The target is a putative hotdog family 3-hydroxylacyl-ACP dehydratase from Thiohalophilus.

Target sequence: MSLIEQNEIRQRIPHAGDMCLIETVREWSQDAITCISSTHVDAKNPLRHKNQLPMSALIEYGAQAMAIHGSLVNEQQGEPQGGYLAGLKGVRLAEGDLSGIHDKLVIFANKIYSDGKNMIYDFSVSAGETELASGRATVFGGIVTGDQP

Starting antibody Fv, numbered sequentially along each chain: VH: DVQLQESGPSLVKPSQTLSLTCSVTGDSVSRNPFSWIRKFPGNRLEYMGFVYPLGFTKYNPSLKSRISITRDTSKNQYYLDLNSVTTEDTATYYCANYLGTYWGQGTLVTVSA VL: DIVLTQSPATLSVTPGNSVSLSCRASQSVEFLLHWYQQKSHESPRLLIKYANKLESGIPSRFSGSGSGTDFTLSINSVETEDFGMYFCQQIYEEISTFGGGTKLEIK

This is the structural model for those sequences.
Amino acid sequence: MSLIEQNEIRQRIPHAGDMCLIETVREWSQDAITCISSTHVDAKNPLRHKNQLPMSALIEYGAQAMAIHGSLVNEQQGEPQGGYLAGLKGVRLAEGDLSGIHDKLVIFANKIYSDGKNMIYDFSVSAGETELASGRATVFGGIVTGDQP
Amino acid sequence: DVQLQESGPSLVKPSQTLSLTCSVTGDSVSRNPFSWIRKFPGNRLEYMGFVYPLGFTKYNPSLKSRISITRDTSKNQYYLDLNSVTTEDTATYYCANYLGTYWGQGTLVTVSA
Amino acid sequence: DIVLTQSPATLSVTPGNSVSLSCRASQSVEFLLHWYQQKSHESPRLLIKYANKLESGIPSRFSGSGSGTDFTLSINSVETEDFGMYFCQQIYEEISTFGGGTKLEIK
């Protein structure tokens, strides 16, 4: 089982301090990751604007889960990587904001494509039985070889 | 090696619920998403839906009011329930992983009075 | 809904000859298209991923090409074991769709 706590997560992504939004990796595989977080209830969440945390903040939760997944997969292959979110499509966000959402966030990302440099993921963020966000993301990373500018 | 195996009744009466089980070995329903797909007489394939780890689902809109996909992680199984079936639901039902790399052998379900 | 149209519906070929099967999408699916073979009484078998990547264990006489809306599965020097149904699947959407299939049969 692949339970990973926030201290290790902070080593795998560049986000520091309160910007590390993911608390736990519950499960992961070569093609998928499931993460858990309650940082959306934290008053110090850096994505708050005027005391509100918009649903669009969940895209960053998805992006961090994908970055963690890339780090885990590349470590098994012997190379650490960084990566960045290069594109989004099909993004759906629930109405409202996160103010009344007290359940833990469950962040799921499934890698549907990888060529060693580029990945495409389907992601979903839920609280309780409600999906709050979903979409498809393109992630660029320099995990293999070669020839990077 | 990943293996998937469908089980359940081969005959269901109209208006009843079709219930199938997929048993998974070599992979985990708690780590990866899994799907149900069916093939009608005449070789038309239809993607029915999938279940994420932790149980959240997405369904083909054409089935949304009738379909339920659930799982039991302790048994490493996931399930299909299709309500209010008609003869048009006669098909071979497959379980598969989300990426489509592993499929069960399929089970024919006939809906007939 | 993204509709995949496969042609021809049936293709008769003498073993040893080469064939191409077409899959056309109603809108761009980029390179997110898979090809499957299904023989009688078997489950679908993944042949080609992402338009042109051969799945492990699949003979090299199979190849895929195309992007966007037009895709081709090619079989060089068809063998008797290749007869059966061939399906394309788009994975551009989470709830994917399949083509209607091409039956490859002996001439």

The structures and binding effects described here were computed, not measured, and remain predictions however plausible they look.

## Round 1: heavy 31 and 98, light 50

Heavy R31K, heavy Y98I and light Y50R left the predicted hold on the target far looser. Heavy R31 had rested against target E27, heavy Y98 had hydrogen-bonded to target D122, and light Y50 had bonded to the backbone of target I112. The variant found no reliable pose, so no single change could be blamed. The starting design stayed.

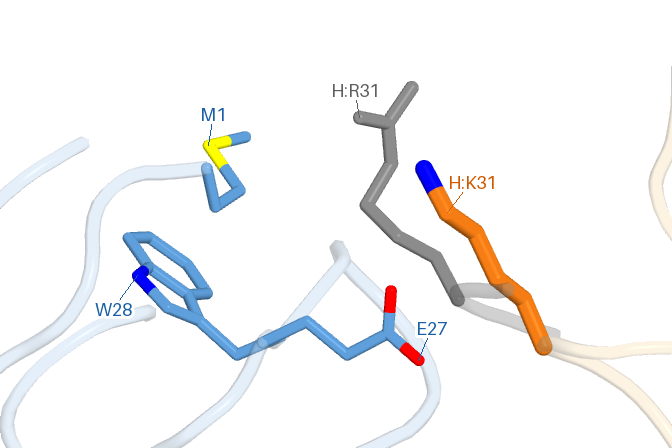
Heavy R31K near target M1, E27 and W28, with the old side chain gray, the new one orange and target residues blue. Throughout, dashed lines are the polar contacts of just the one model drawn; the text counts only contacts that most of the models share.

## Round 2: heavy 99

Heavy L99W helped predicted binding greatly and became the running best. In CDR-H3, leucine had packed against target D31 and I112. Tryptophan touched target D31 and A32 and hydrogen-bonded to the backbone of K111. Its broad ring and NH donor may have suited this partly polar patch, although heavy P33 lost its packing.

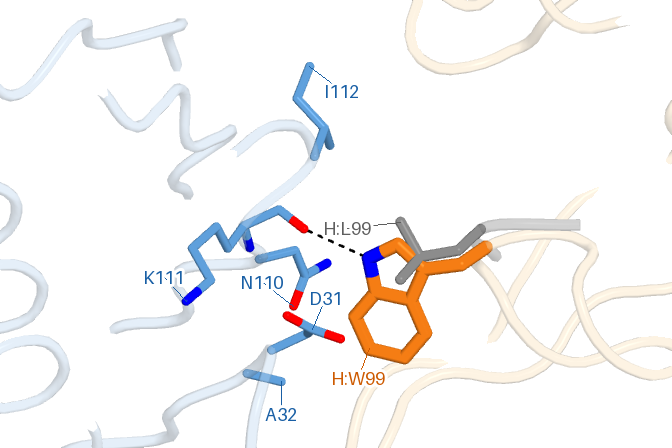
Heavy L99W with target D31, A32, N110, K111 and I112.

## Round 3: heavy 32 and 54

With heavy N32E and L54F, the running best remained by far the better predicted binder. The asparagine had hydrogen-bonded to target S29, and the leucine had lain against target R26 and T34. No dependable pose emerged. Extra charge near target E27, or extra bulk, could have been responsible.

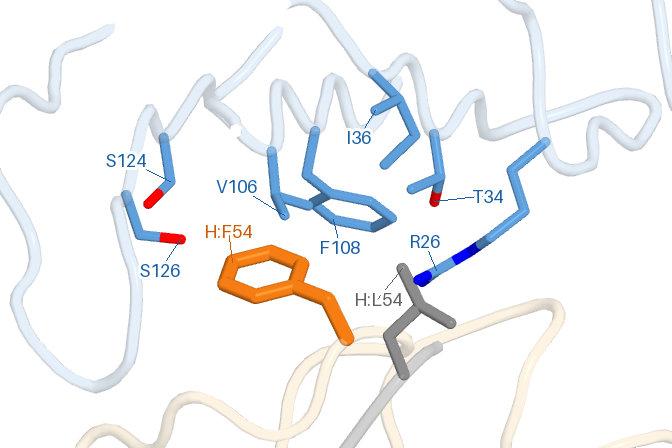
Heavy L54F among target R26, T34, V106 and F108.

## Round 4: heavy 32 and 58, light 94

Heavy N32H, heavy K58R and light E94Q were expected to raise affinity, and all were kept. Histidine preserved the hydrogen bond to target S29. Arginine retained the salt bridge to target E131 and added a bond to S134. Light E94 had crowded another acid, target D122, whereas glutamine hydrogen-bonded to it, plausibly turning repulsion into attraction. The credit belonged to the three together.

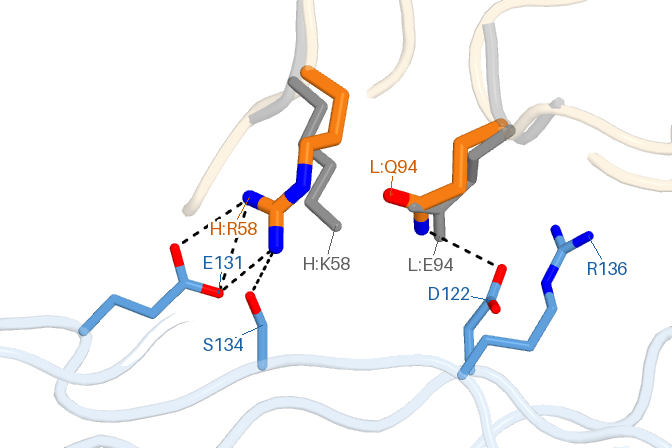
Heavy K58R and light E94Q near target D122, E131, S134 and R136, with the old binder laid onto the new pose.

## Round 5: heavy 31 and 52

Heavy R31I and Y52N tightened the modelled grip, giving a new running best. Isoleucine still touched target E27 but gave up arginine's salt bridge. Asparagine, like tyrosine, sat against target F108, while heavy L54 gained contact with target F108 and S124. Perhaps the smaller residue let CDR-H2 settle closer, but neither change was tested alone.

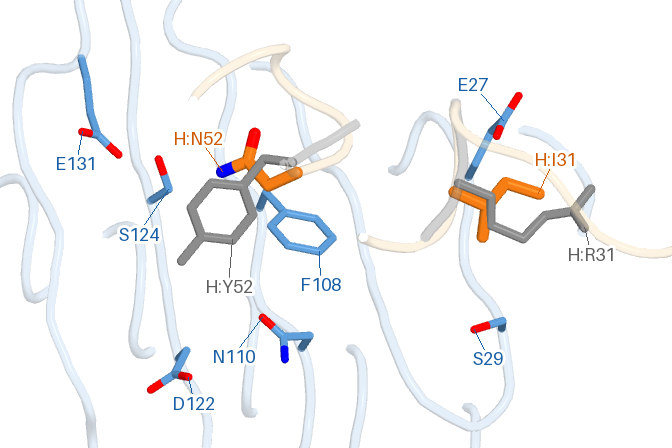
Heavy R31I and Y52N with target E27, S29, F108 and S124.

## Round 6: light 31 and 32

Light F31M and L32P were roughly neutral for predicted binding and were not kept. Methionine took over phenylalanine's packing against target Y113. Proline also reached that ring, where leucine had only grazed target I120 and R136. Nonpolar contact there apparently did not need to be aromatic.

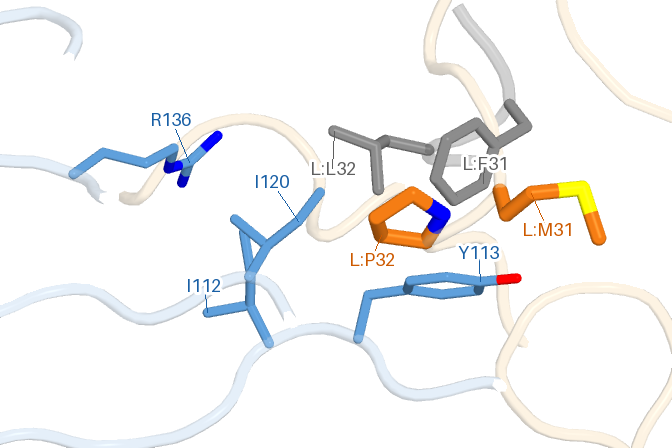
Light F31M and L32P near target I112, Y113, I120 and R136.

## Round 7: heavy 98 and 99, light 92

Heavy Y98R, heavy W99V and light Y92Q about matched the running best in the model, so it stayed. Arginine turned the hydrogen bond with target D122 into a salt bridge but approached the positive target R136. Valine lost the bond to target K111 and merely brushed D31. Glutamine lost target K89 but kept the backbone bond to R136. These contacts did not explain why losing tryptophan cost so little.

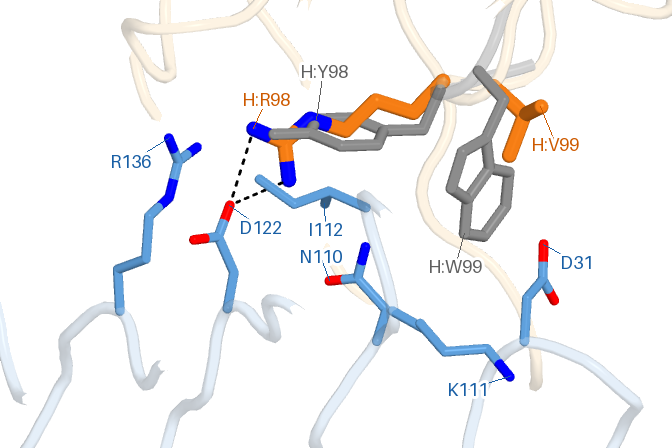
Heavy Y98R and W99V with target D31, K111, D122 and R136.

## Round 8: heavy 31, 34 and 99

Heavy I31R, F34Y and W99N were expected to leave affinity about intact and were set aside. Arginine restored the salt bridge to target E27, and heavy position 34 made no lasting contact either way. Asparagine kept the bond to the target K111 backbone and added one to N110, possibly making up for tryptophan's lost packing.

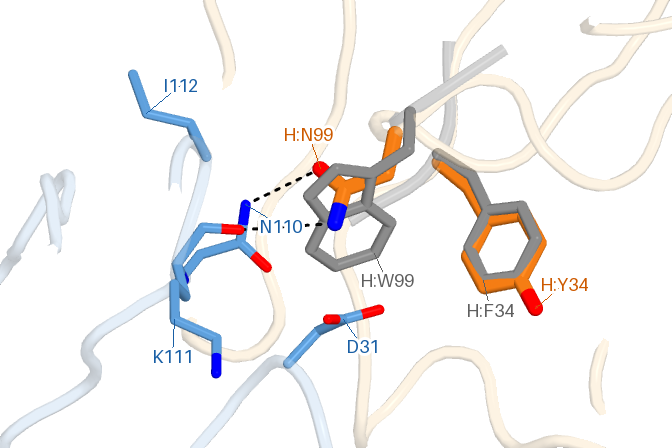
Heavy W99N and F34Y, with target D31, N110, K111 and I112.

## Round 9: heavy 32

Heavy H32N loosened the predicted hold and was dropped. Both residues hydrogen-bonded to target S29, but only histidine also packed against it, and heavy W99 lost touch with target N110. This lone reversal suggested that the ring's fit mattered, and that histidine had contributed in round 4.

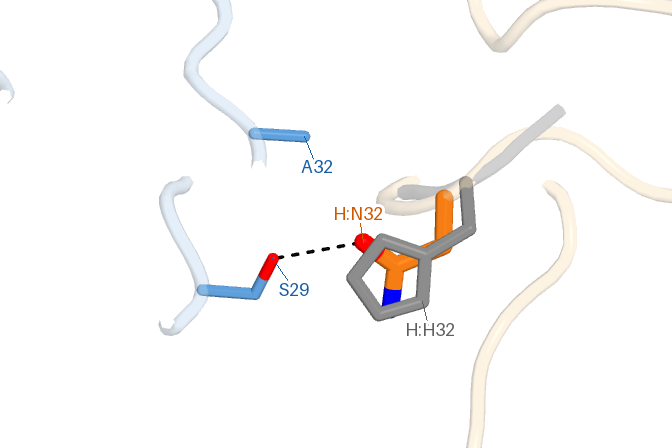
Heavy H32N beside target S29 and A32.

## Round 10: heavy 52, light 92

Heavy N52G and light Y92K hurt computed binding badly and were discarded. Glycine lost contact with target F108, and heavy L54 and F56 shed packing too. Lysine kept the backbone bond to target R136 but lost tyrosine's contacts with K89, although light E30 gained a salt bridge there. A slacker CDR-H2, or positive charge near two basic target residues, may have caused the drop.

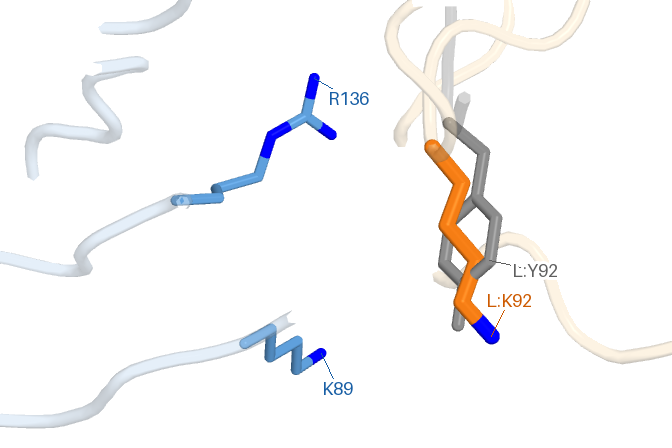
Light Y92K near target K89 and R136.

## Round 11: heavy 33 and 53, light 31

Heavy P33F, heavy P53E and light F31I left the running best far ahead as a predicted binder. Both prolines had pressed against target F108, and the phenylalanine against target Y113. The variant had no trustworthy pose. Replacing two compact, rigid residues might have reshaped the loops around target F108.

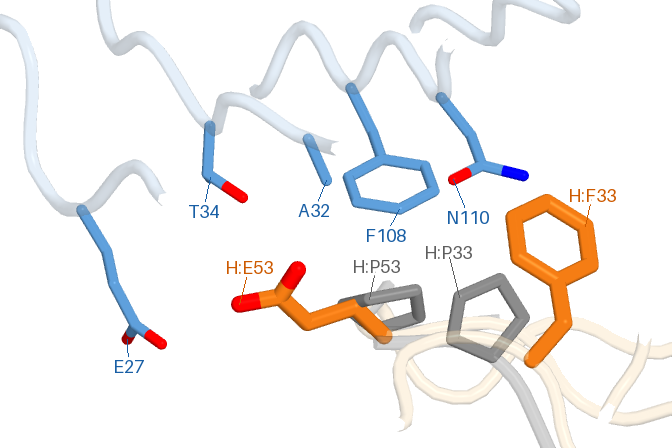
Heavy P33F and P53E near target E27, T34, F108 and N110.

## Round 12: heavy 53 and 98

Heavy P53K and Y98I were expected to lower affinity sharply and were rejected. Lysine still touched target F108 and added packing on T34 and a salt bridge to E27, but sat near the positive R26. Isoleucine lost the bond to target D122 and only skimmed N110. The new salt bridge was not enough to rescue the pair.

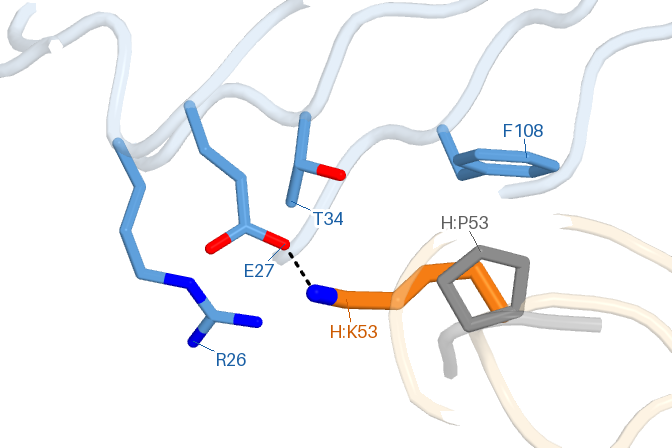
Heavy P53K among target R26, E27, T34 and F108.

## Round 13: heavy 98, light 92

Heavy Y98N and light Y92M left the modelled hold much as it was, and neither was adopted. Asparagine gave up the bond to target D122. Methionine lost target K89 but kept the bond to R136, which needed only the binder's main chain. Both tyrosines seemed replaceable.

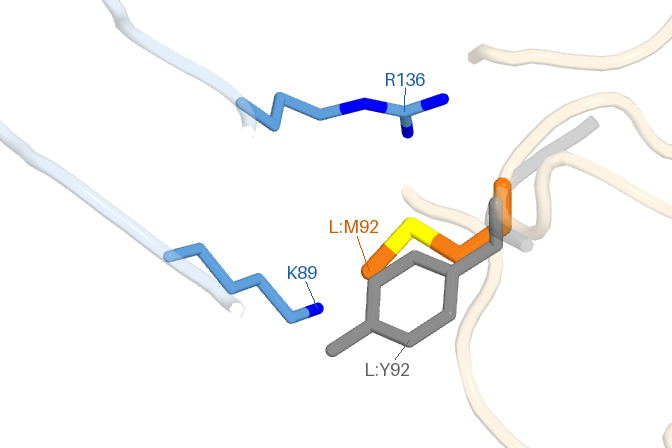
Light Y92M near target K89 and R136.

## Round 14: heavy 98

Heavy Y98V was about neutral for predicted binding, so tyrosine stayed. Valine lost the hydrogen bond to target D122 and scarcely reached N110, implying that the bond contributed little. Since isoleucine resembles valine, heavy P53K became the likelier culprit in round 12.

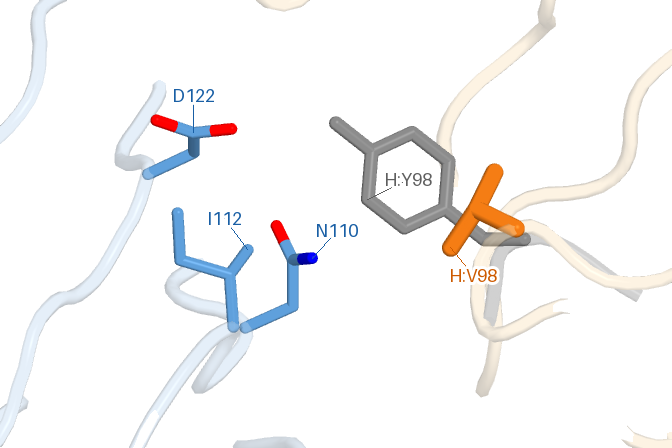
Heavy Y98V with target N110, I112 and D122.

## What the predictions favored

The best design came from round 5 and was predicted to bind far better than the start, with a confidently modelled interface. It carried heavy R31I, N32H, Y52N, K58R and L99W, plus light E94Q.

Final sequence: VH: DVQLQESGPSLVKPSQTLSLTCSVTGDSVSIHPFSWIRKFPGNRLEYMGFVNPLGFTRYNPSLKSRISITRDTSKNQYYLDLNSVTTEDTATYYCANYWGTYWGQGTLVTVSA VL: DIVLTQSPATLSVTPGNSVSLSCRASQSVEFLLHWYQQKSHESPRLLIKYANKLESGIPSRFSGSGSGTDFTLSINSVETEDFGMYFCQQIYEQISTFGGGTKLEIK

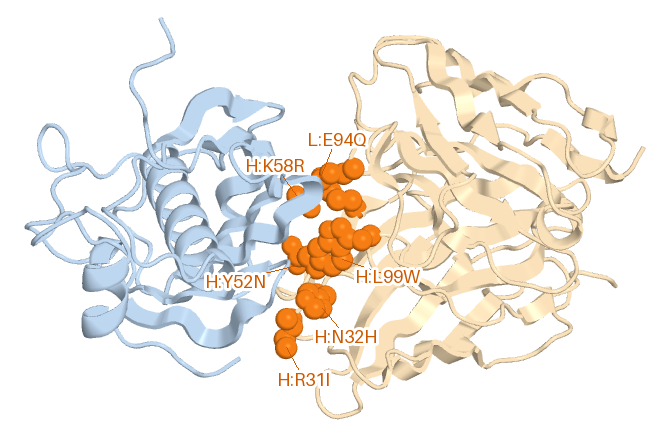
The final complex, with the target pale blue, the binder pale orange and side chains that differ from the start as orange spheres.

The predictions favored compact packing around target F108, supplied by heavy P33, N52, P53 and L54. The clearest single-position preferences were histidine over asparagine at heavy 32, against target S29, and tryptophan over leucine at heavy 99, beside the target K111 backbone. Asparagine and valine were also tolerated at heavy 99 alongside other changes.

Evidence from combined changes favored arginine at heavy 58 for target E131 and S134, and a neutral amide at light 94 for target D122. Light Y50 and position 31 covered target I112 and Y113, while the main chain of light 91 and 92 held target R136. Heavy 98 was forgiving.

The things to avoid, on that same combined evidence, were an acid facing target D122, charged replacements for heavy P53, and pairing glycine at heavy 52 with lysine at light 92.